Sequence changes in a minibinder for an Elizabethkingia DUF4296 protein

A single arginine stood among the isoleucines, methionines and polar side chains of a largely helical site on the target, a DUF4296 domain-containing protein from Elizabethkingia. The binder was an 89-residue miniprotein. Every structure here, and every gain, loss or lack of effect, was estimated by computation rather than measured.

Target sequence: MKTILFLTSLILITLSCNQKRNESGENTAFIKTNIKKDSAITLLNTVDSIMKKAIKKEISPKEVNKQIEPLMKKYEKYLSELSTQDSIEIQKYRIDQINKMIDLQLEQQK

Starting binder: DKTEKDFKKWSEILVQIPKLLELLIAIEAKEEDDEKGEKKKKKIKDILEKLRDALNGIAKGSGNGEGFQEAIDEIAKIVQKVMDAFDDD

Modelled complex:
């Protein structure tokens, strides 16, 4: 029940970001794009660190969700503003992070 | 551009997977050290292994639409089964 409401909220945020892309480009867009790519990676690394603490049971799941939610909102915004090519790069980086988190969690259950 | 829609759906799924892991951690933390709790922990382990296998298939970049779609469908099934099995009613 609670998780259904949580996932629904996440989907709505993603769709809203995706719909905002009618803005025309400016010369400053190049500089802002580079900053957004670096910021997206930094956010992912921060989220990864928090998730690893949760997997190790160093922080509660409720506290993890509280810390991650705003970070993931910023990440989704930056990702939606990147080119398809840059988005693909970041998504591959994220897949690697998630696989390492799963491996860590499987180790904890041995 | 045709693959652009696939990768945007990808970003939605990749955002959901950390939340699924967070949910699984919370469920495991609530389980007691009795027989019922051990069965749930074992079920969580099986789900994690299947999720990892699905993500590895995607990460290999099979390159055809069937392998990509199959991995997405498998992950969606795992998410749905976790929510159904652990619904808090």
């Amino acid at each position: 029940m609670k998780t259904i409401l949580f996932l629904t909220s996440l989907i709505l945020i993603t769709l809203s970001c995706n719909q905002k892309r009618n803005e025309s480009g400016e010369n400053t867009a190049f500089i802002k794009t580079n900053i957004k790519k670096d910021s997206a990676i930094t956010l992912l690394n921060t989220v990864d660190s928090i998730m690893k603490k949760a997997i190790k049971k160093e922080i509660s799941p409720k506290e993890v969700n509280k810390q991650i939610e705003p970070l993931m909102k910023k990440y989704e915004k930056y990702l939606s503003e990147l080119s398809t090519q840059d988005s693909i790069e970041i998504q591959k980086y994220r897949i690697d992070q998630i696989n390492k988190m799963i491996d860590l969690q499987l180790e904890q259950q041995k | 551009d045709k693959t652009e829609k696939d990768f945007k759906k990808w970003s939605e799924i990749l955002v959901q997977i950390p939340k699924l892991l967070e949910l699984l951690i919370a469920i495991e933390a609530k389980e007691e050290d009795d027989e019922k709790g051990e069965k749930k922990k074992k079920k969580i382990k099986d789900i994690l292994e299947k999720l990892r296998d699905a993500l590895n298939g995607i990460a290999k970049g099979s390159g055809n639409g069937e392998g990509f779609q199959e991995a997405i469908d498998e992950i969606a099934k795992i998410v749905q089964k976790v929510m159904d099995a652990f619904d808090d009613d």

In the starting model, the binder's first helix ran from target T84 and I88, past I95 and I98, to A54, I55 and P61. Its second helix lay along target I98, I102 and L106. Each round changed only the binder, beginning from the best design so far and being judged against it.

The first round combined E22D in the first helix with K41V and I58V in the second, and was predicted to weaken binding. Binder E22 had rested against target N65 and hydrogen-bonded to its backbone, while K41 and I58 only grazed target Q109 and I95. Aspartate is a carbon shorter than glutamate and might have fallen short, but the variant could not be placed reliably, so the cause stayed uncertain. The starting design was kept.

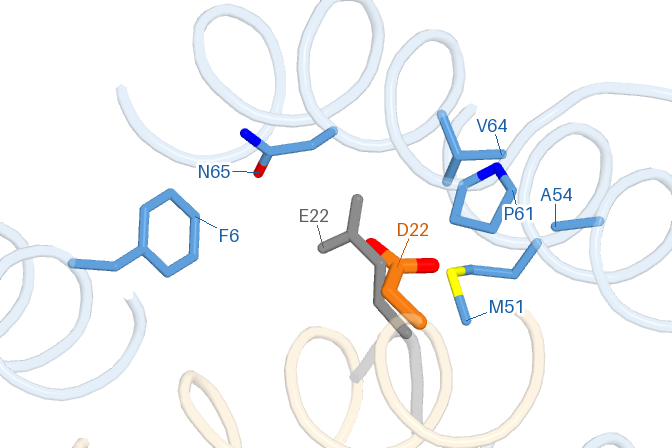
E22D near target P61, V64 and N65, with the variant laid onto the earlier pose, the old side chain gray, the new one orange and target residues blue. Dashes in these pictures mark polar contacts in a single prediction; a bond that most other predictions lack is treated as absent in the text.

Round two made F7A, W10M and V15N, all in the first helix, and was predicted to improve binding. Binder A7 still touched target I88, as the phenylalanine had, and added a backbone hydrogen bond to Q91. M10 kept the tryptophan's contact with target Q91 but not with I95. Where valine had merely leaned on target E76, N15 hydrogen-bonded to both E76 and R94, and binder L14 also engaged R94. Smaller side chains may have let the helix settle differently, though no change was tested alone. All three were carried forward.

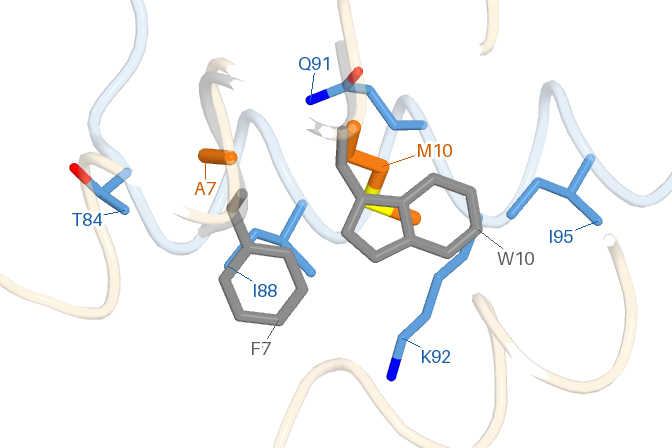
W10M and F7A beside target T84, I88, Q91, K92 and I95.

Next came L48Y in the second helix, which left predicted binding about the same. The tyrosine lay against target I102, Q105 and L106, just as the leucine had. There was evidently room for a ring, but it found no new partner, and leucine stayed.

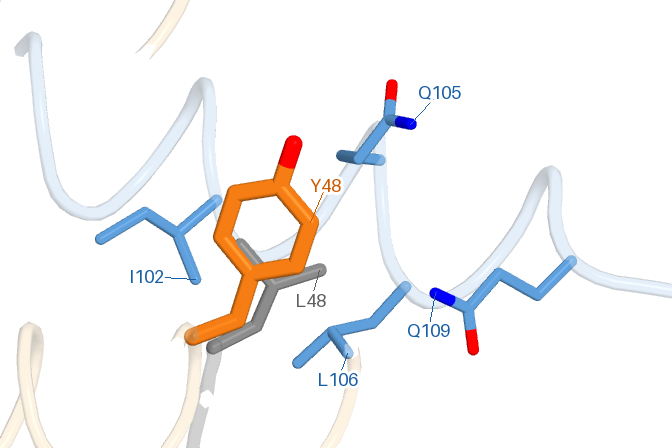
L48Y among target I102, Q105, L106 and Q109.

In round four, I44E made no appreciable difference to predicted binding. The isoleucine, in the second helix, had hardly reached target Q109, whereas glutamate hydrogen-bonded to Q105 and Q109. Meanwhile binder E28 lost its own bond to Q109 and paired with target K57. Such exposed bonds compete with water, and trading them probably gained little. The change was dropped.

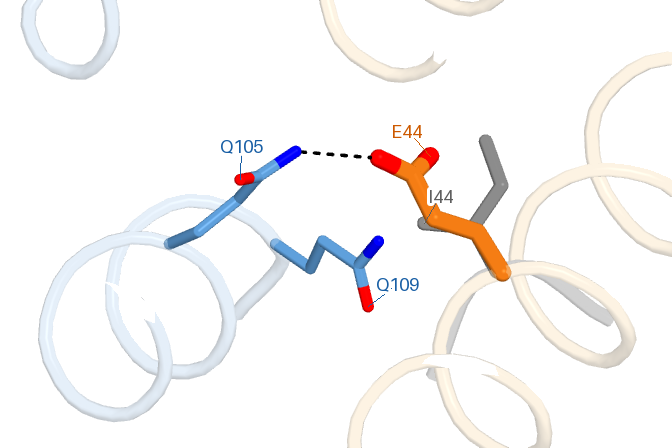
I44E with target Q105 and Q109.

L14M, E22D and I58T followed in round five, and together were predicted to impair binding. Binder M14 reproduced the leucine's contacts with target Q91, R94 and I95. D22 kept the glutamate's contact with target V64 and added P61 and a hydrogen bond to N65, while T58 stayed against I95. Binder A7 and S11 lost their backbone bonds to Q91, although S11 formed another bond to it. Polar threonine may have suited I95 less well than isoleucine, but the contacts gave no clear explanation. None was kept.

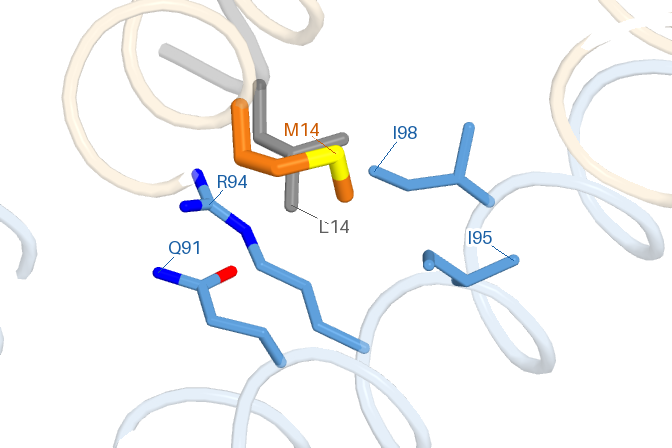
L14M against target Q91, R94, I95 and I98.

Round six tested N15G alone, and predicted binding was essentially unchanged. Glycine gave up the asparagine's hydrogen bonds to target E76 and R94 and scarcely touched either. This suggested that those bonds, attractive as they looked, were not the main source of the predicted gain in round two. N15 remained.

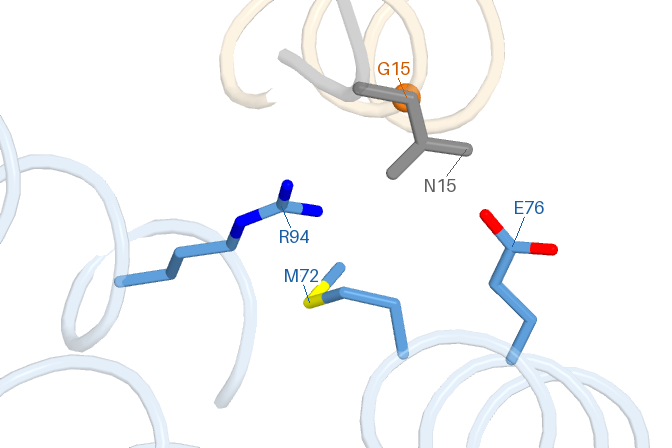
N15G near target M72, E76 and R94.

The seventh round brought together I17V, L48F and L51N, and was predicted to weaken binding greatly. Binder I17, in the first helix, had rested on target I98, and in the second helix L48 and L51 both covered target I102. No dependable pose emerged for the variant. Since tyrosine had been tolerated at 48, the likelier culprits were the shortened side chain at 17 and the polar amide at 51, facing a hydrophobic surface. The set was discarded.

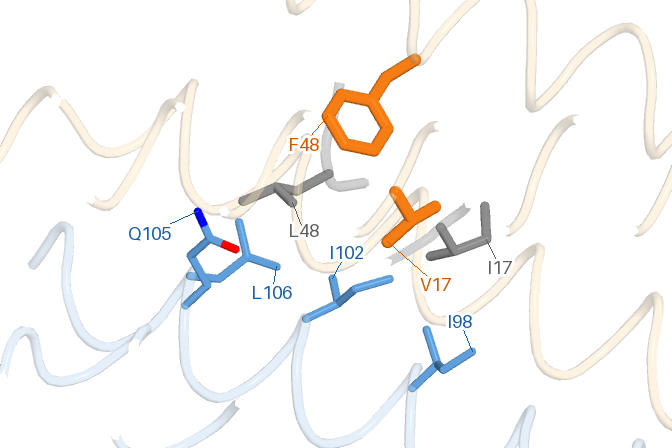
L48F and I17V near target I98, I102, Q105 and L106, with the variant laid onto the earlier pose.

With L24F, A26R and L55F in round eight, predicted binding held roughly level. Binder F24 only brushed target Q105, like the leucine before it, and R26 made fuller contact with target P61 than alanine had. F55 extended from target I95 and I98 to I102, but binder L51 lost I102, so the ring may simply have displaced a neighbor. The best design so far stood.

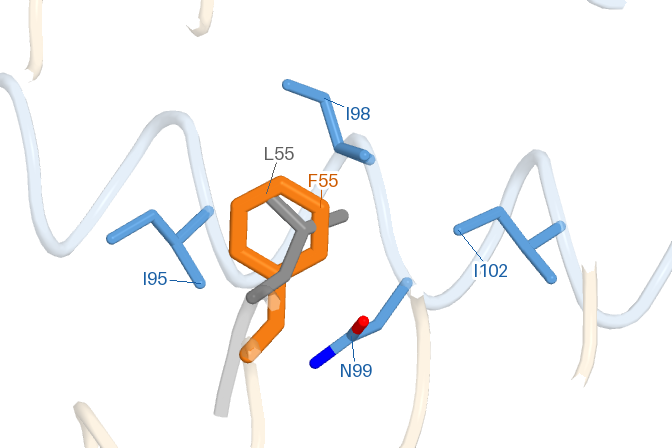
L55F over target I95, I98, N99 and I102.

Round nine was a single change in the first helix, L21F, and it was predicted to strengthen binding greatly. The leucine had touched target M51 and M101. Phenylalanine kept both and also reached I55 and I102, bridging two target helices. Flexible methionines fit well around an aromatic ring, and the larger side chain probably filled a hydrophobic hollow that leucine had left partly empty. Nearby, binder I25 gained target P61, and E28 exchanged its bond to Q109 for K57 and Q105. F21 was carried forward.

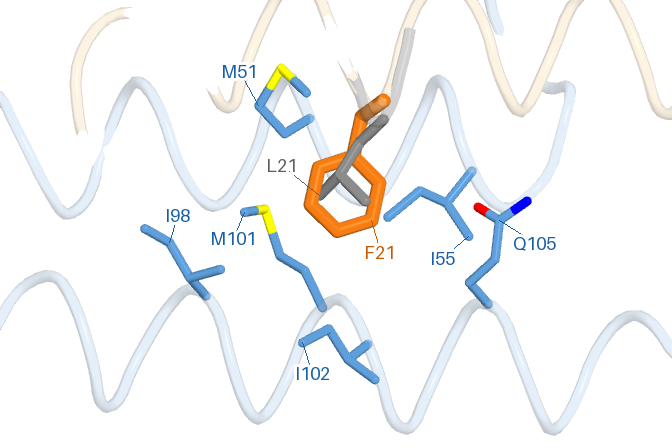
L21F among target M51, I55, I98, M101, I102 and Q105.

T3A, in round ten, had no clear effect on predicted binding. At the start of the first helix, threonine had leaned on target T84, while alanine only skimmed T84 and I88. This edge contact seemed to contribute little, and T3 was left in place.

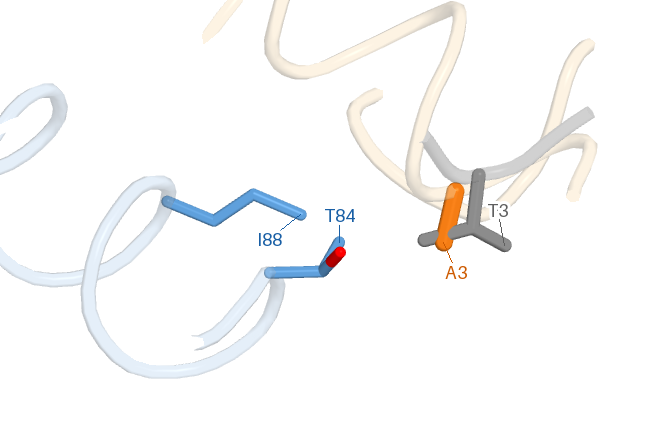
T3A beside target T84 and I88.

Round eleven put S11N, L14S and I25F into the first helix and was predicted to impair binding severely. Binder N11 kept the serine's backbone bond to target Q91 and added a hydrogen bond to E76 and contact with L79. S14 still touched target R94, but lost the leucine's backbone bond to it and its contacts with Q91 and I95. F25 added target M51 to A54, I55 and P61, while binder E28 lost K57 and Q105. Stripping the hydrophobic side chain from 14 was a plausible cause, as was crowding from another ring beside F21. None was retained.

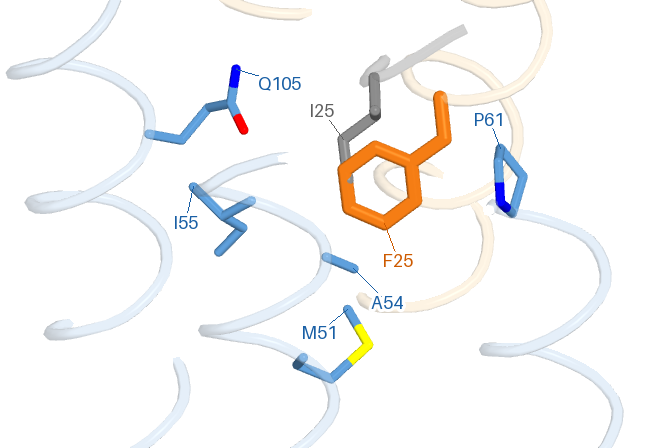
I25F near target M51, A54, I55, P61 and Q105.

In round twelve, F21L, S62K and D89Q were predicted to weaken binding by a wide margin. Binder L21 held target M101 and I102 but let go of M51 and I55. S62, in the second helix, had been at the fringe of target I88 and K92, and K62 made no lasting contact, nor did either residue at the terminal position 89. Given round nine, losing the ring was the most likely explanation, and the design with F21 stayed.

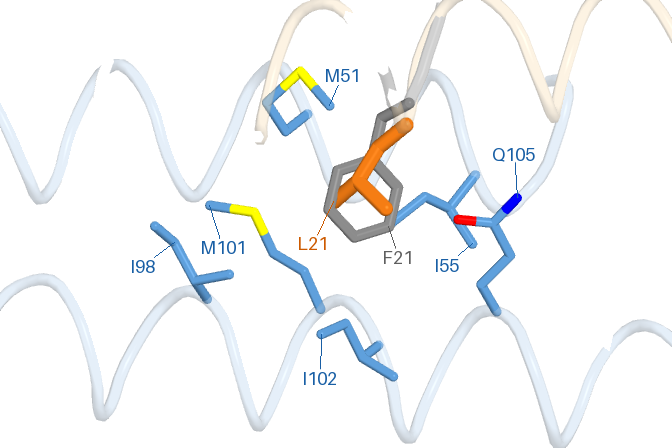
F21L among target M51, I55, I98, M101, I102 and Q105.

Round thirteen joined S11N to K45I and A59K in the second helix, a combination predicted to improve binding. Binder N11 again added target E76 and L79, which made it an unlikely cause of the loss in round eleven. I45 offered target L106 a fully hydrophobic partner in place of lysine and also reached Q109. K59 kept the alanine's contact with target I95, lay along K92 and formed a salt bridge with D96. Lysine suited that boundary, with a greasy stem and a charged tip, but the credit could not be divided. All three were carried forward.

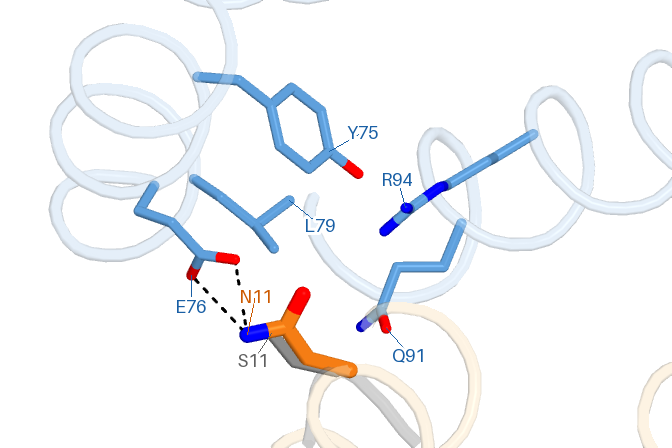
S11N with target Y75, E76, L79, Q91 and R94.

For L14E, K41H and L55F in round fourteen, the prediction was weaker binding. Binder E14 kept the leucine's contacts with target R94 and I95, added Q91 and I98, and formed a salt bridge with R94. H41 hydrogen-bonded to target Q109, which lysine had only touched, and F55 covered I95 and I98 as leucine had. Since L55F had been tolerated in round eight, the cost of burying a carboxylate beside isoleucines seemed the likeliest explanation, despite the salt bridge. The changes were set aside.

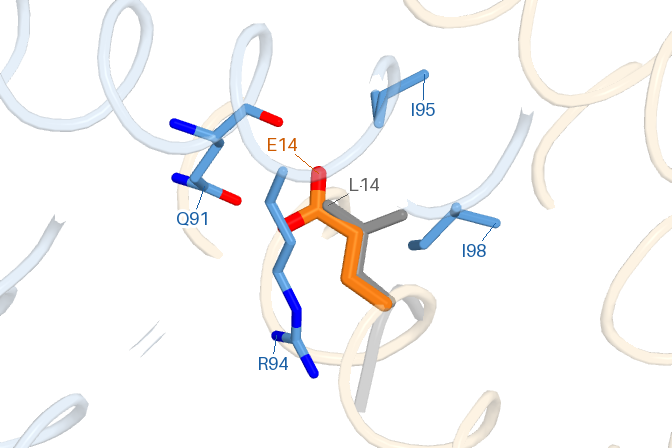
L14E against target Q91, R94, I95 and I98.

Round fifteen tried T3A, A29E and E49L, with predicted binding much as before. Binder A3 again loosened the contact with target T84. Neither A29 nor E49 had held a persistent contact, and now E29 touched target K57 while L49 just reached L106. These positions were probably too peripheral to matter much, and nothing was adopted.

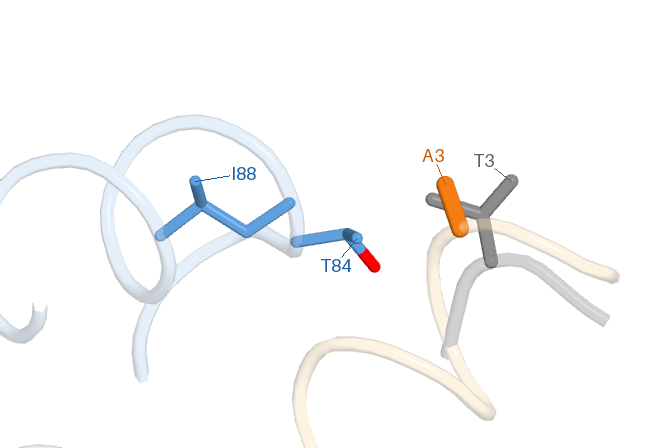
T3A beside target T84 and I88.

P18M, A26E and A29E, all in the first helix, made up round sixteen and were predicted to impair binding. The proline had sat against target M51 and I68, while methionine kept M51 but traded I68 for I98 and M101. Both glutamates touched target P61, where the alanines had made no regular contact. However, binder L14 lost its backbone bond to R94, I17 lost I98, and F21 lost I55. The longer side chain at 18, or the loss of proline's backbone constraint, may have shifted the helix, though the glutamates could not be ruled out. These changes were not kept.

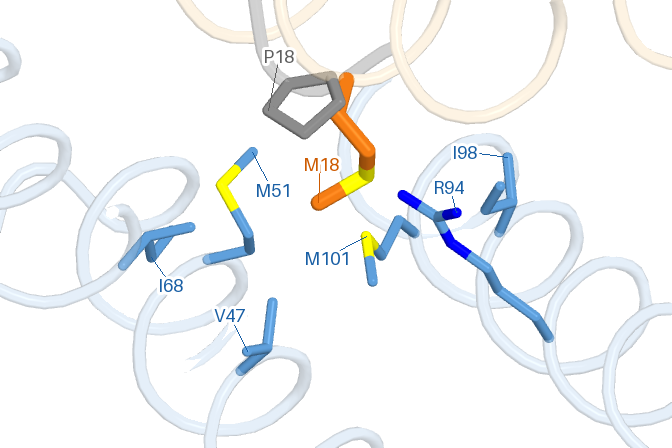
P18M among target V47, M51, I68, R94, I98 and M101.

The best design overall was therefore the one from round thirteen, carrying F7A, W10M, S11N, V15N, L21F, K45I and A59K. It was predicted to bind far more strongly than the start, with a confidently modelled interface.

Final binder: DKTEKDAKKMNEILNQIPKLFELLIAIEAKEEDDEKGEKKKKKIIDILEKLRDALNGIKKGSGNGEGFQEAIDEIAKIVQKVMDAFDDD

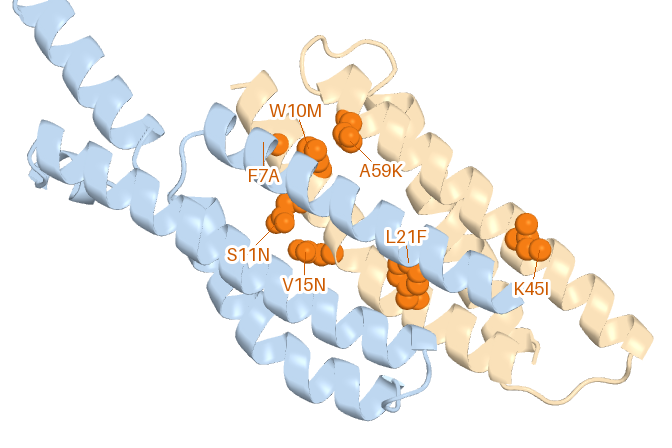
The whole final complex, with the target pale blue, the binder pale orange and the side chains that differ from the start as orange spheres.

For this target, the predictions favored above all an aromatic ring at binder position 21, between target M51, I55, M101 and I102. Around it they favored keeping binder L14, I17, L48, L51 and L55 hydrophobic along the target's ridge of I95, I98, I102 and L106, with compact P18 and I25 facing M51 and I55. Larger rings at 48 and 55 brought no predicted benefit. At the margins, the favored combinations had smaller residues at 7 and 10, asparagine at 11 toward target E76, isoleucine at 45 against L106, and lysine at 59 toward D96. Positions 3, 15 and 44 were forgiving, and exposed hydrogen bonds alone counted for little. The changes to avoid, on the evidence of grouped changes only, were polar or charged side chains at 14 and 51, shorter ones at 17, 22 and 58, and extra bulk at 18 and 25.